The target is muconolactone delta-isomerase from Sphingomonadaceae.

Target sequence: MDFMVEMEIGVPPDLDAETLADLTRRERERAVEIFEAGDFFQQVWVVPGQRSRIMICSAADAKELHETFQSLPAFPWCRFKVSPLIGQAPGAPICPVD

Starting nanobody, numbered sequentially along the chain: QVQLVEYGGGSVQAGGYLRLSCVASGSDVTIIFAGWYRQAPGKERELVASIIDDDSTKYADSVKGRFTISRDNAKNTVYLQMNSLKPEDTAVYYCAAFITLEGGKKYWGQGTQVTVSS

Computed backbone of the complex, before any changes:
């Protein structure tokens, strides 16, 4: 299944530099593991001027999607808005009349 | 549009060498993550080697010490140097890359056959 995901991150502003650096390192390591393991991250955009991402993700179901996000070290400080997607064949109407 | 194309596959005797290239075509592409994967007949695709934007690398245990991944950003190319090849390395090799054009998207090449004869 494909999902459109809007993610925002807000770490506590008073995290000390060592803790923030460690979180950033662990987050990067986990993200790379997910990229290496398969096609979970299909496409990722930086949103200019925001601490956010827009993503297309692929998972077997919503449970796998959720568990993958839970595995990110920064998960406690992230908000995710998830929209499940259904594929459309090329040439199908853009405006569905049924 | 962006395409990844693998080059350098072929047949070689055990103990031989091959160098695979993965070239990203398209305007103003930048490769930020790249990986080489392989799939033998009847087996699942497996990661062989990966390189990220700070040039950190990872290797499957089966290829450590024999294979080297590298990149040339000026040519938008990722390489896999395969040394001391074994029959067990026989597979179709796929390049995958995460490219910043069009929002940081993962692309796959069509694959190149590597055959190692004993």
């Amino acid at each position: 299944m494909d999902f459109m995901v809007e993610m925002e991150i807000g770490v506590p502003p008073d995290l000390d530099a060592e803790t923030l650096a460690d979180l950033t390192r662990r987050e990067r390591e986990r993200a790379v593991e997910i990229f290496e393991a398969g096609d979970f991250f299909q496409q990722v955009w930086v949103v200019p001027g925001q601490r956010s991402r827009i993503m297309i993700c692929s998972a077997a179901d919503a449970k796998e999607l959720h568990e993958t996000f839970q595995s990110l070290p920064a998960f406690p400080w992230c908000r995710f808005k998830v929209s499940p997607l259904i594929g459309q064949a090329p040439g199908a109407p853009i405006c569905p009349v049924d | 549009q962006v395409q990844l194309v693998e080059y350098g596959g072929g047949s070689v005797q055990a103990g031989g060498y091959l160098r695979l290239s993965c070239v990203a075509s398209g305007s103003d592409v930048t490769i930020i993550f790249a990986g080489w994967y392989r799939q033998a007949p009847g087996k699942e695709r497996e990661l062989v080697a990966s390189i990220i934007d700070d040039d950190s690398t990872k290797y499957a245990d089966s290829v450590k010490g024999r294979f080297t991944i590298s990149r040339d950003n000026a040519k938008n190319t990722v390489y896999l140097q395969m040394n001391s090849l074994k029959p067990e390395d026989t597979a179709v090799y796929y390049c995958a890359a995460f490219i910043t054009l069009e929002g940081g998207k993962k692309y796959w090449g069509q694959g190149t056959q590597v055959t190692v004869s004993s």

All structures and binding effects here are inferred by computation, not observed in experiments.

## Round 1

Is the starting binder improved by the substitutions K58N and G103Y?

Result: It appears not; predicted binding worsens, and neither is kept. Binder K58 in CDR2 forms a salt bridge with target E36, while G103 in CDR3 makes a backbone hydrogen bond with target V44. The variant has no reliable pose. Lost charge or added bulk could be responsible.

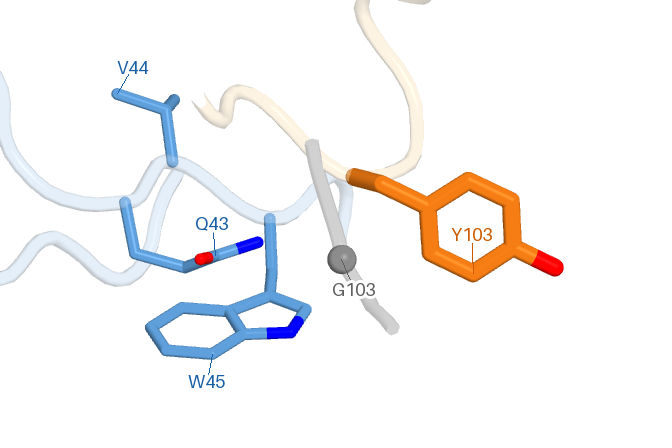
G103Y beside target Q43, V44 and W45, with the old side chain gray, the new one orange and target residues blue. Only one of the repeated predictions is pictured each time, with dashes for its possible hydrogen bonds; the text counts only contacts that most of the models share.

## Round 2

True or false: the V29L, F33V variant would outbind the incumbent, the best design so far.

Result: True, by prediction, and both are kept. In CDR1, position 29 makes no lasting contact either way. Binder F33 lies against target E36, whereas V33 meets V32 and F35, plausibly better partners for a nonpolar group. Binder K106 also gains contact with target F35, although D54 loses its salt bridge to target R28.

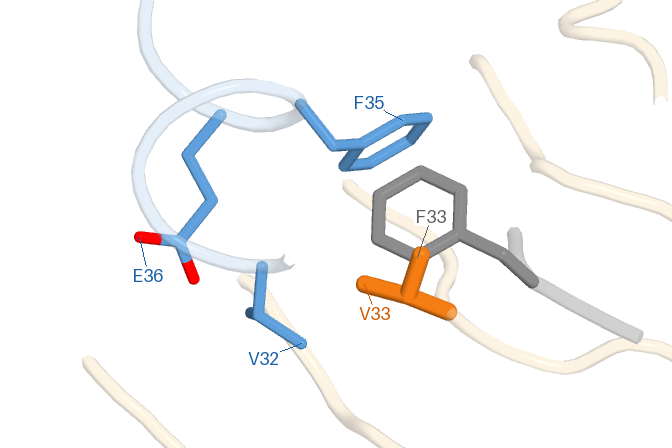
F33V with target V32, F35 and E36.

## Round 3

My colleague thinks K58R with K106R weakens binding. Is that so?

Result: No, predicted binding strengthens, and both carry forward. Binder R58 retains the salt bridge to target E36. In CDR3, R106 preserves lysine's salt bridge to target D39 and hydrogen bonds to the F35 and G38 backbone, adding packing on D39 and a backbone hydrogen bond with Q42. Arginine's broad charged tip may suit these acceptors, though neither substitution is tested alone.

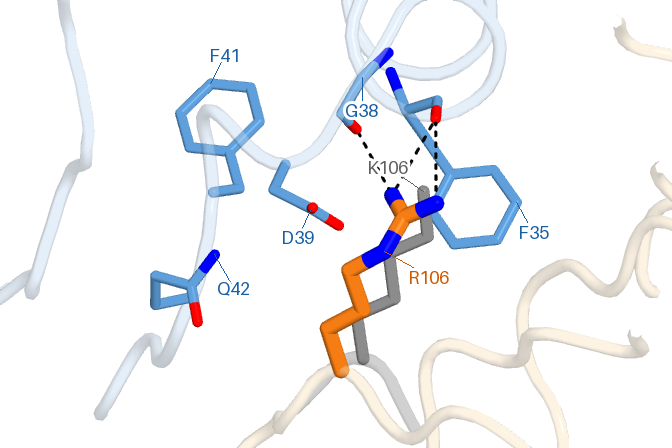
K106R with target F35, G38, D39, F41 and Q42.

## Round 4

Do F98M, G103S and K105R improve the binder?

Result: It appears not; predicted binding falls sharply, so the incumbent stays. In its CDR3, F98 rests on target F35, F41 and V44, G103 grazes V44 and W45, and K105 lies against Q43. The variant yields no trustworthy pose, leaving the cause open.

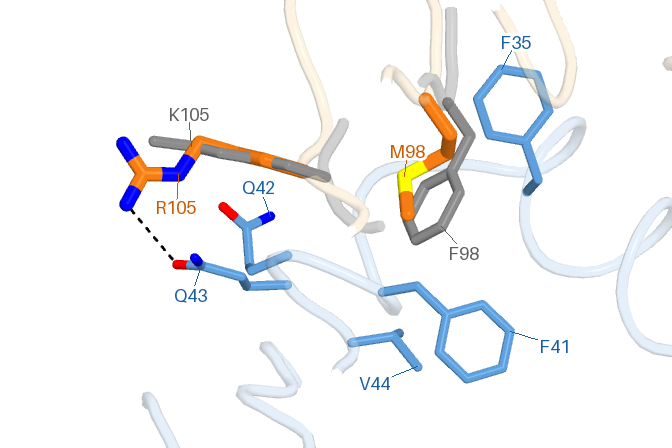
F98M and K105R with target F35, F41, Q42, Q43 and V44.

## Round 5

True or false: F98M, L101D and G104A together would beat the incumbent.

Result: True in the model, and all three stay. Binder M98 keeps only the contact with target F35, D101 brushes target Q43 where leucine had no steady partner, and A104 preserves the backbone hydrogen bond with target V44. Binder R106 now also presses against target Q42. Alanine may stiffen CDR3, but the credit is shared. F98M evidently need not be harmful.

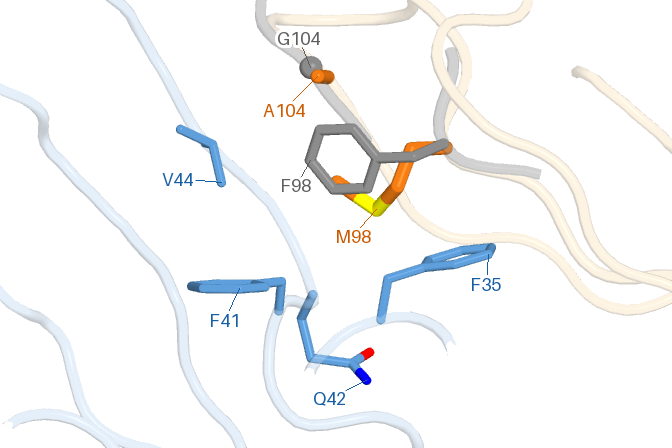
F98M and G104A with target F35, F41, Q42 and V44.

## Round 6

Is my colleague right that I52T binds more poorly than the incumbent?

Result: No, it is predicted to bind more strongly and is kept. Both isoleucine and the smaller, more polar threonine at this CDR2 position sit against target V32, so the contacts do not explain the gain.

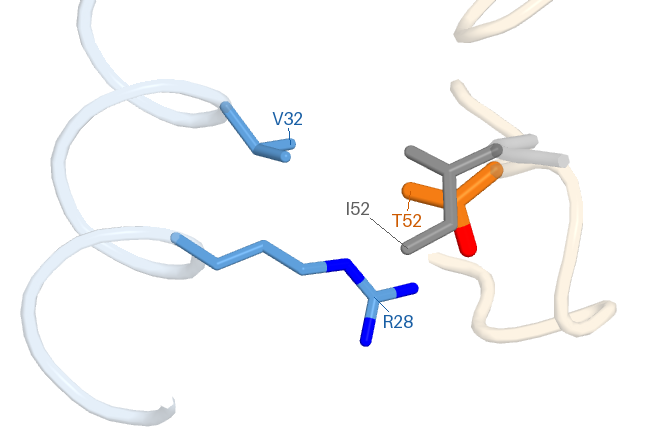
I52T with target R28 and V32.

## Round 7

Does the binder benefit from D54E, S56I and K105R?

Result: It appears not; predicted binding is similar, and none is kept. In CDR2, E54 loses aspartate's faint contact with target R28, and position 56 remains unengaged. Binder R105 lies against target Q43, as lysine does. Binder I32 gains a backbone hydrogen bond to target R28 while E102 loses one to Q43, perhaps an even trade.

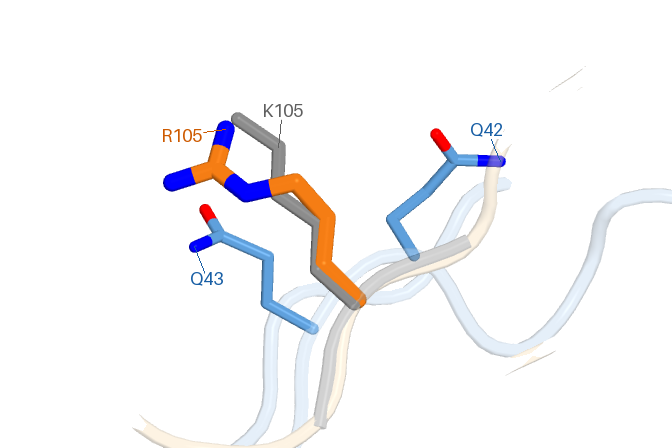
K105R with target Q42 and Q43.

## Round 8

True or false: R106I would outperform the incumbent.

Result: False; it is predicted to bind far worse, has no dependable pose and is discarded. Isoleucine can supply neither binder R106's salt bridge to target D39 nor its side-chain hydrogen bonds to the F35 and G38 backbone. This lone substitution suggests that position 106 is an anchor.

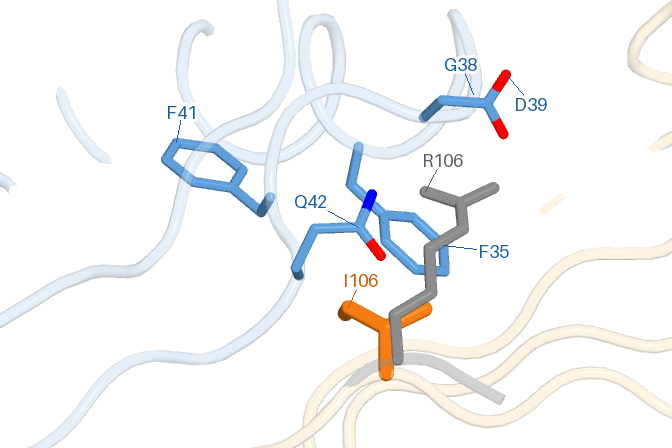
R106I with target F35, G38, D39, F41 and Q42.

## Round 9

A colleague expects D54E alone to weaken binding. Do you agree?

Result: No, computed binding is comparable, and the incumbent stands. The longer glutamate forms a salt bridge with target R28, which binder D54 only skims. An exposed ion pair may barely repay the cost of displacing water.

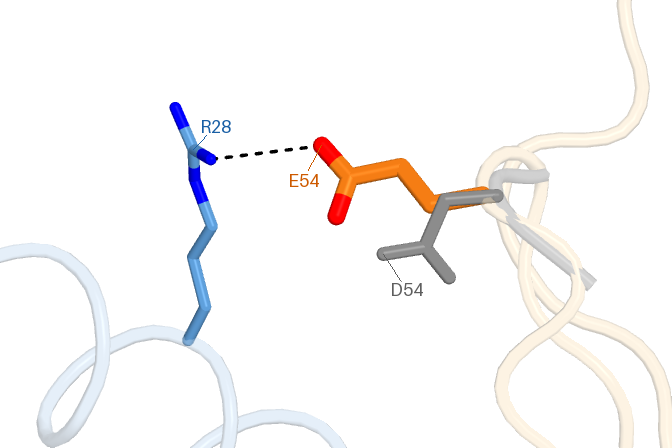
D54E with target R28.

## Round 10

Is the binder improved by D54E, S56I and G103S?

Result: It appears not; the prediction hardly moves, and none is adopted. Binder E54 pairs with target R28, while I56 finds no partner. Where glycine makes only glancing contact, binder S103 hydrogen-bonds to target Q43 and leans on W45. Binder E102 loses its backbone bond to that glutamine, possibly offsetting the gain.

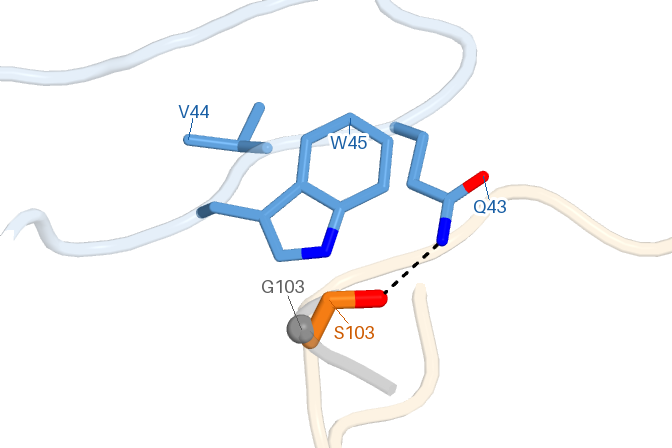
G103S with target Q43, V44 and W45.

## Round 11

True or false: T100L, G103S and K105R would give tighter binding than the incumbent.

Result: True, as modelled, and all three carry forward. CDR3 position 100 makes no steady contact before or after. Binder S103 and R105 both hydrogen-bond to target Q43 and pack against it, replacing E102's backbone bond, and S103 also meets target W45. The two may cooperate, but they also appear together in round 4, so the surrounding loop probably matters.

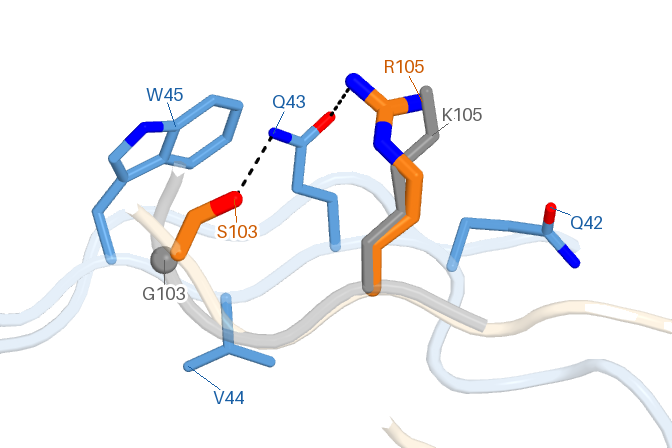
G103S and K105R with target Q42, Q43, V44 and W45.

## Round 12

My colleague suspects that S50E, D54Y and S103V together impair binding. What is your opinion?

Result: The prediction agrees, by a wide margin, and the variant is dropped without a credible pose. In the incumbent, CDR2's S50 hydrogen-bonds to target E36, D54 pairs with target R28, and S103 bonds to target Q43. Glutamate at 50 could repel E36, and valine lacks serine's hydroxyl.

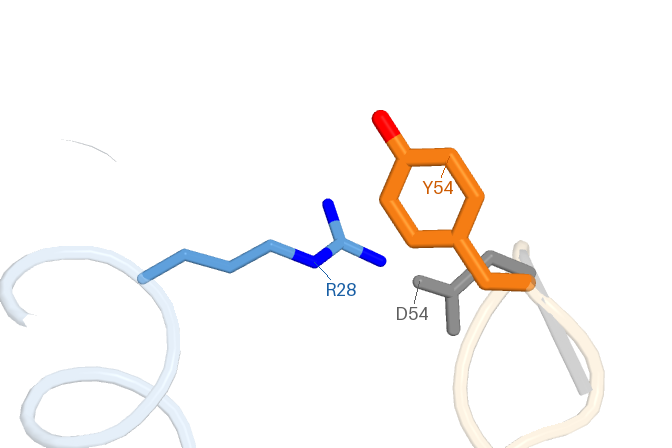
D54Y with target R28, the variant laid onto the earlier design's pose.

## Round 13

Do D54Y and A104L improve the binder?

Result: It appears not; predicted binding is about level, so neither stays. Binder Y54 packs against target R28, and both D53's and D54's salt bridges to it disappear. Binder L104 maintains the backbone bond with target V44. This tolerance points toward S50E or S103V as the trouble in round 12.

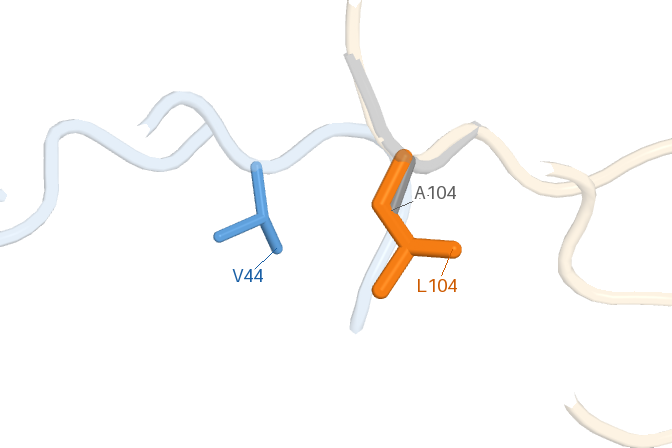
A104L with target V44.

## Round 14

True or false: R105L would outbind the incumbent.

Result: False; its computed binding is much weaker, and it is rejected. Binder L105 still touches target Q43 but cannot hydrogen-bond to it. Since lysine serves earlier without that bond, losing a long, positively charged side chain may also matter.

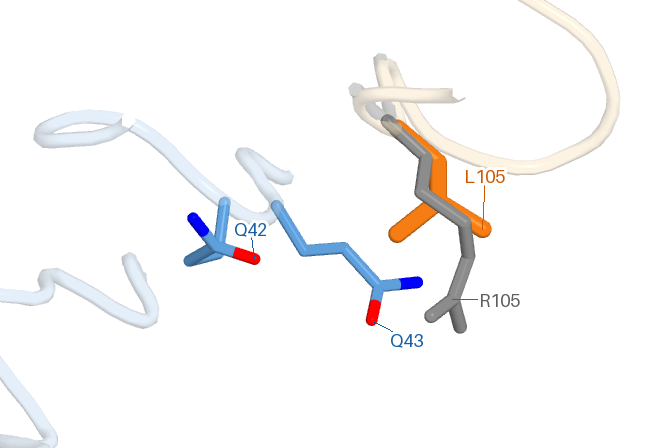
R105L with target Q42 and Q43.

## Round 15

Is it true, as my colleague believes, that E102D with S103R binds more poorly?

Result: Yes, far more poorly in the model, and the incumbent remains. Binder D102 loses glutamate's light touch on target W45. R103 reproduces serine's contacts with target Q43 and W45, but binder R105 loses its hydrogen bond to Q43. The nearby arginines may compete, although E102D could contribute.

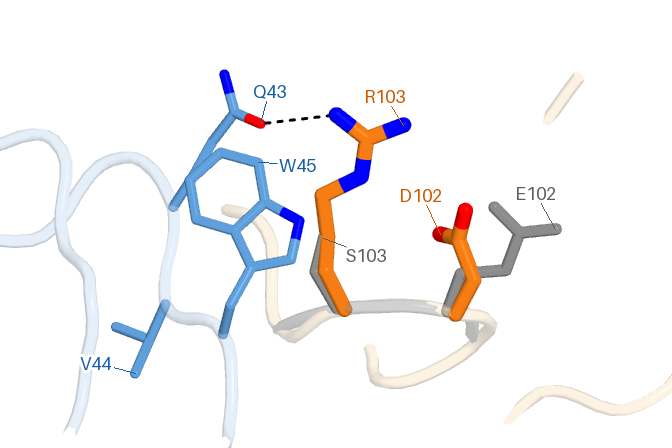
S103R and E102D with target Q43, V44 and W45.

## Round 16

Is the binder improved by S50Y, A104F and R105F?

Result: It appears not; predicted binding drops steeply. Binder Y50 keeps the hydrogen bond to target E36 and adds contact with V32 and F35. F104 reaches target M7, F41, V44 and M55 but loses the backbone bond with V44, while F105 touches Q43 and V44 without hydrogen bonding. The pose shifts, and framework residues Y37 and L47 lose hold of target E36. The extra nonpolar packing apparently cannot compensate.

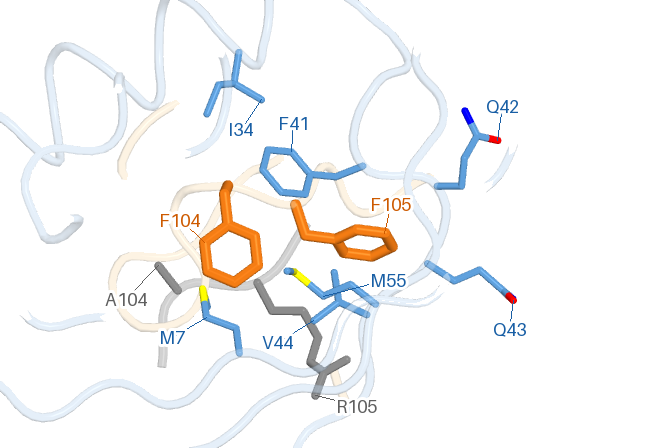
A104F and R105F with target M7, I34, F41, Q42, Q43, V44 and M55, the old binder laid onto the new pose.

## What the predictions favor

The best design emerges from round 11 and carries V29L, F33V, I52T, K58R, F98M, T100L, L101D, G103S, G104A, K105R and K106R. It has a confidently modelled interface and is predicted to bind far better than the start.

Final sequence: QVQLVEYGGGSVQAGGYLRLSCVASGSDLTIIVAGWYRQAPGKERELVASITDDDSTRYADSVKGRFTISRDNAKNTVYLQMNSLKPEDTAVYYCAAMILDESARRYWGQGTQVTVSS

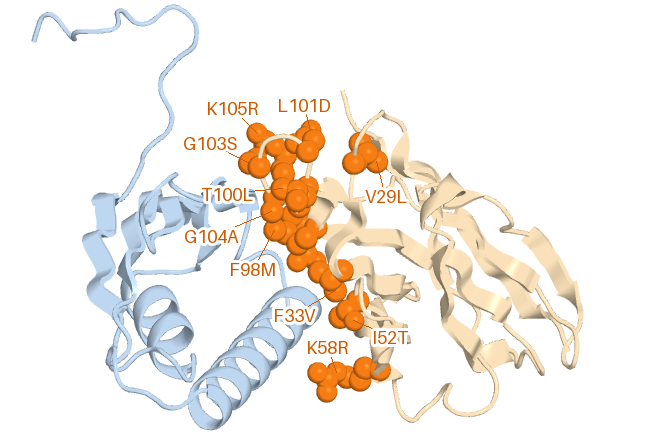
The final complex, with target pale blue, binder pale orange and side chains that differ from the start as orange spheres.

The predictions favor positive side chains facing the target's acids: binder R106 at D39, supported by framework W108, and R58 at E36, supported by S50, Y37 and L47. The target's helical V32 and F35 suit modest packing groups, namely binder T52, V33 and M98. Along the target's strand, the favored arrangement has binder S103 and R105 bonding to Q43, and A104 pairing its backbone with V44. Salt bridges to target R28 seem dispensable.

The clearest things to avoid are aliphatic replacements at binder positions 105 and 106. With less certainty, since these come in combinations, the predictions also disfavor an acid at 50, an uncharged residue at 58, bulk at 103, and aromatic rings at 50, 104 and 105 together.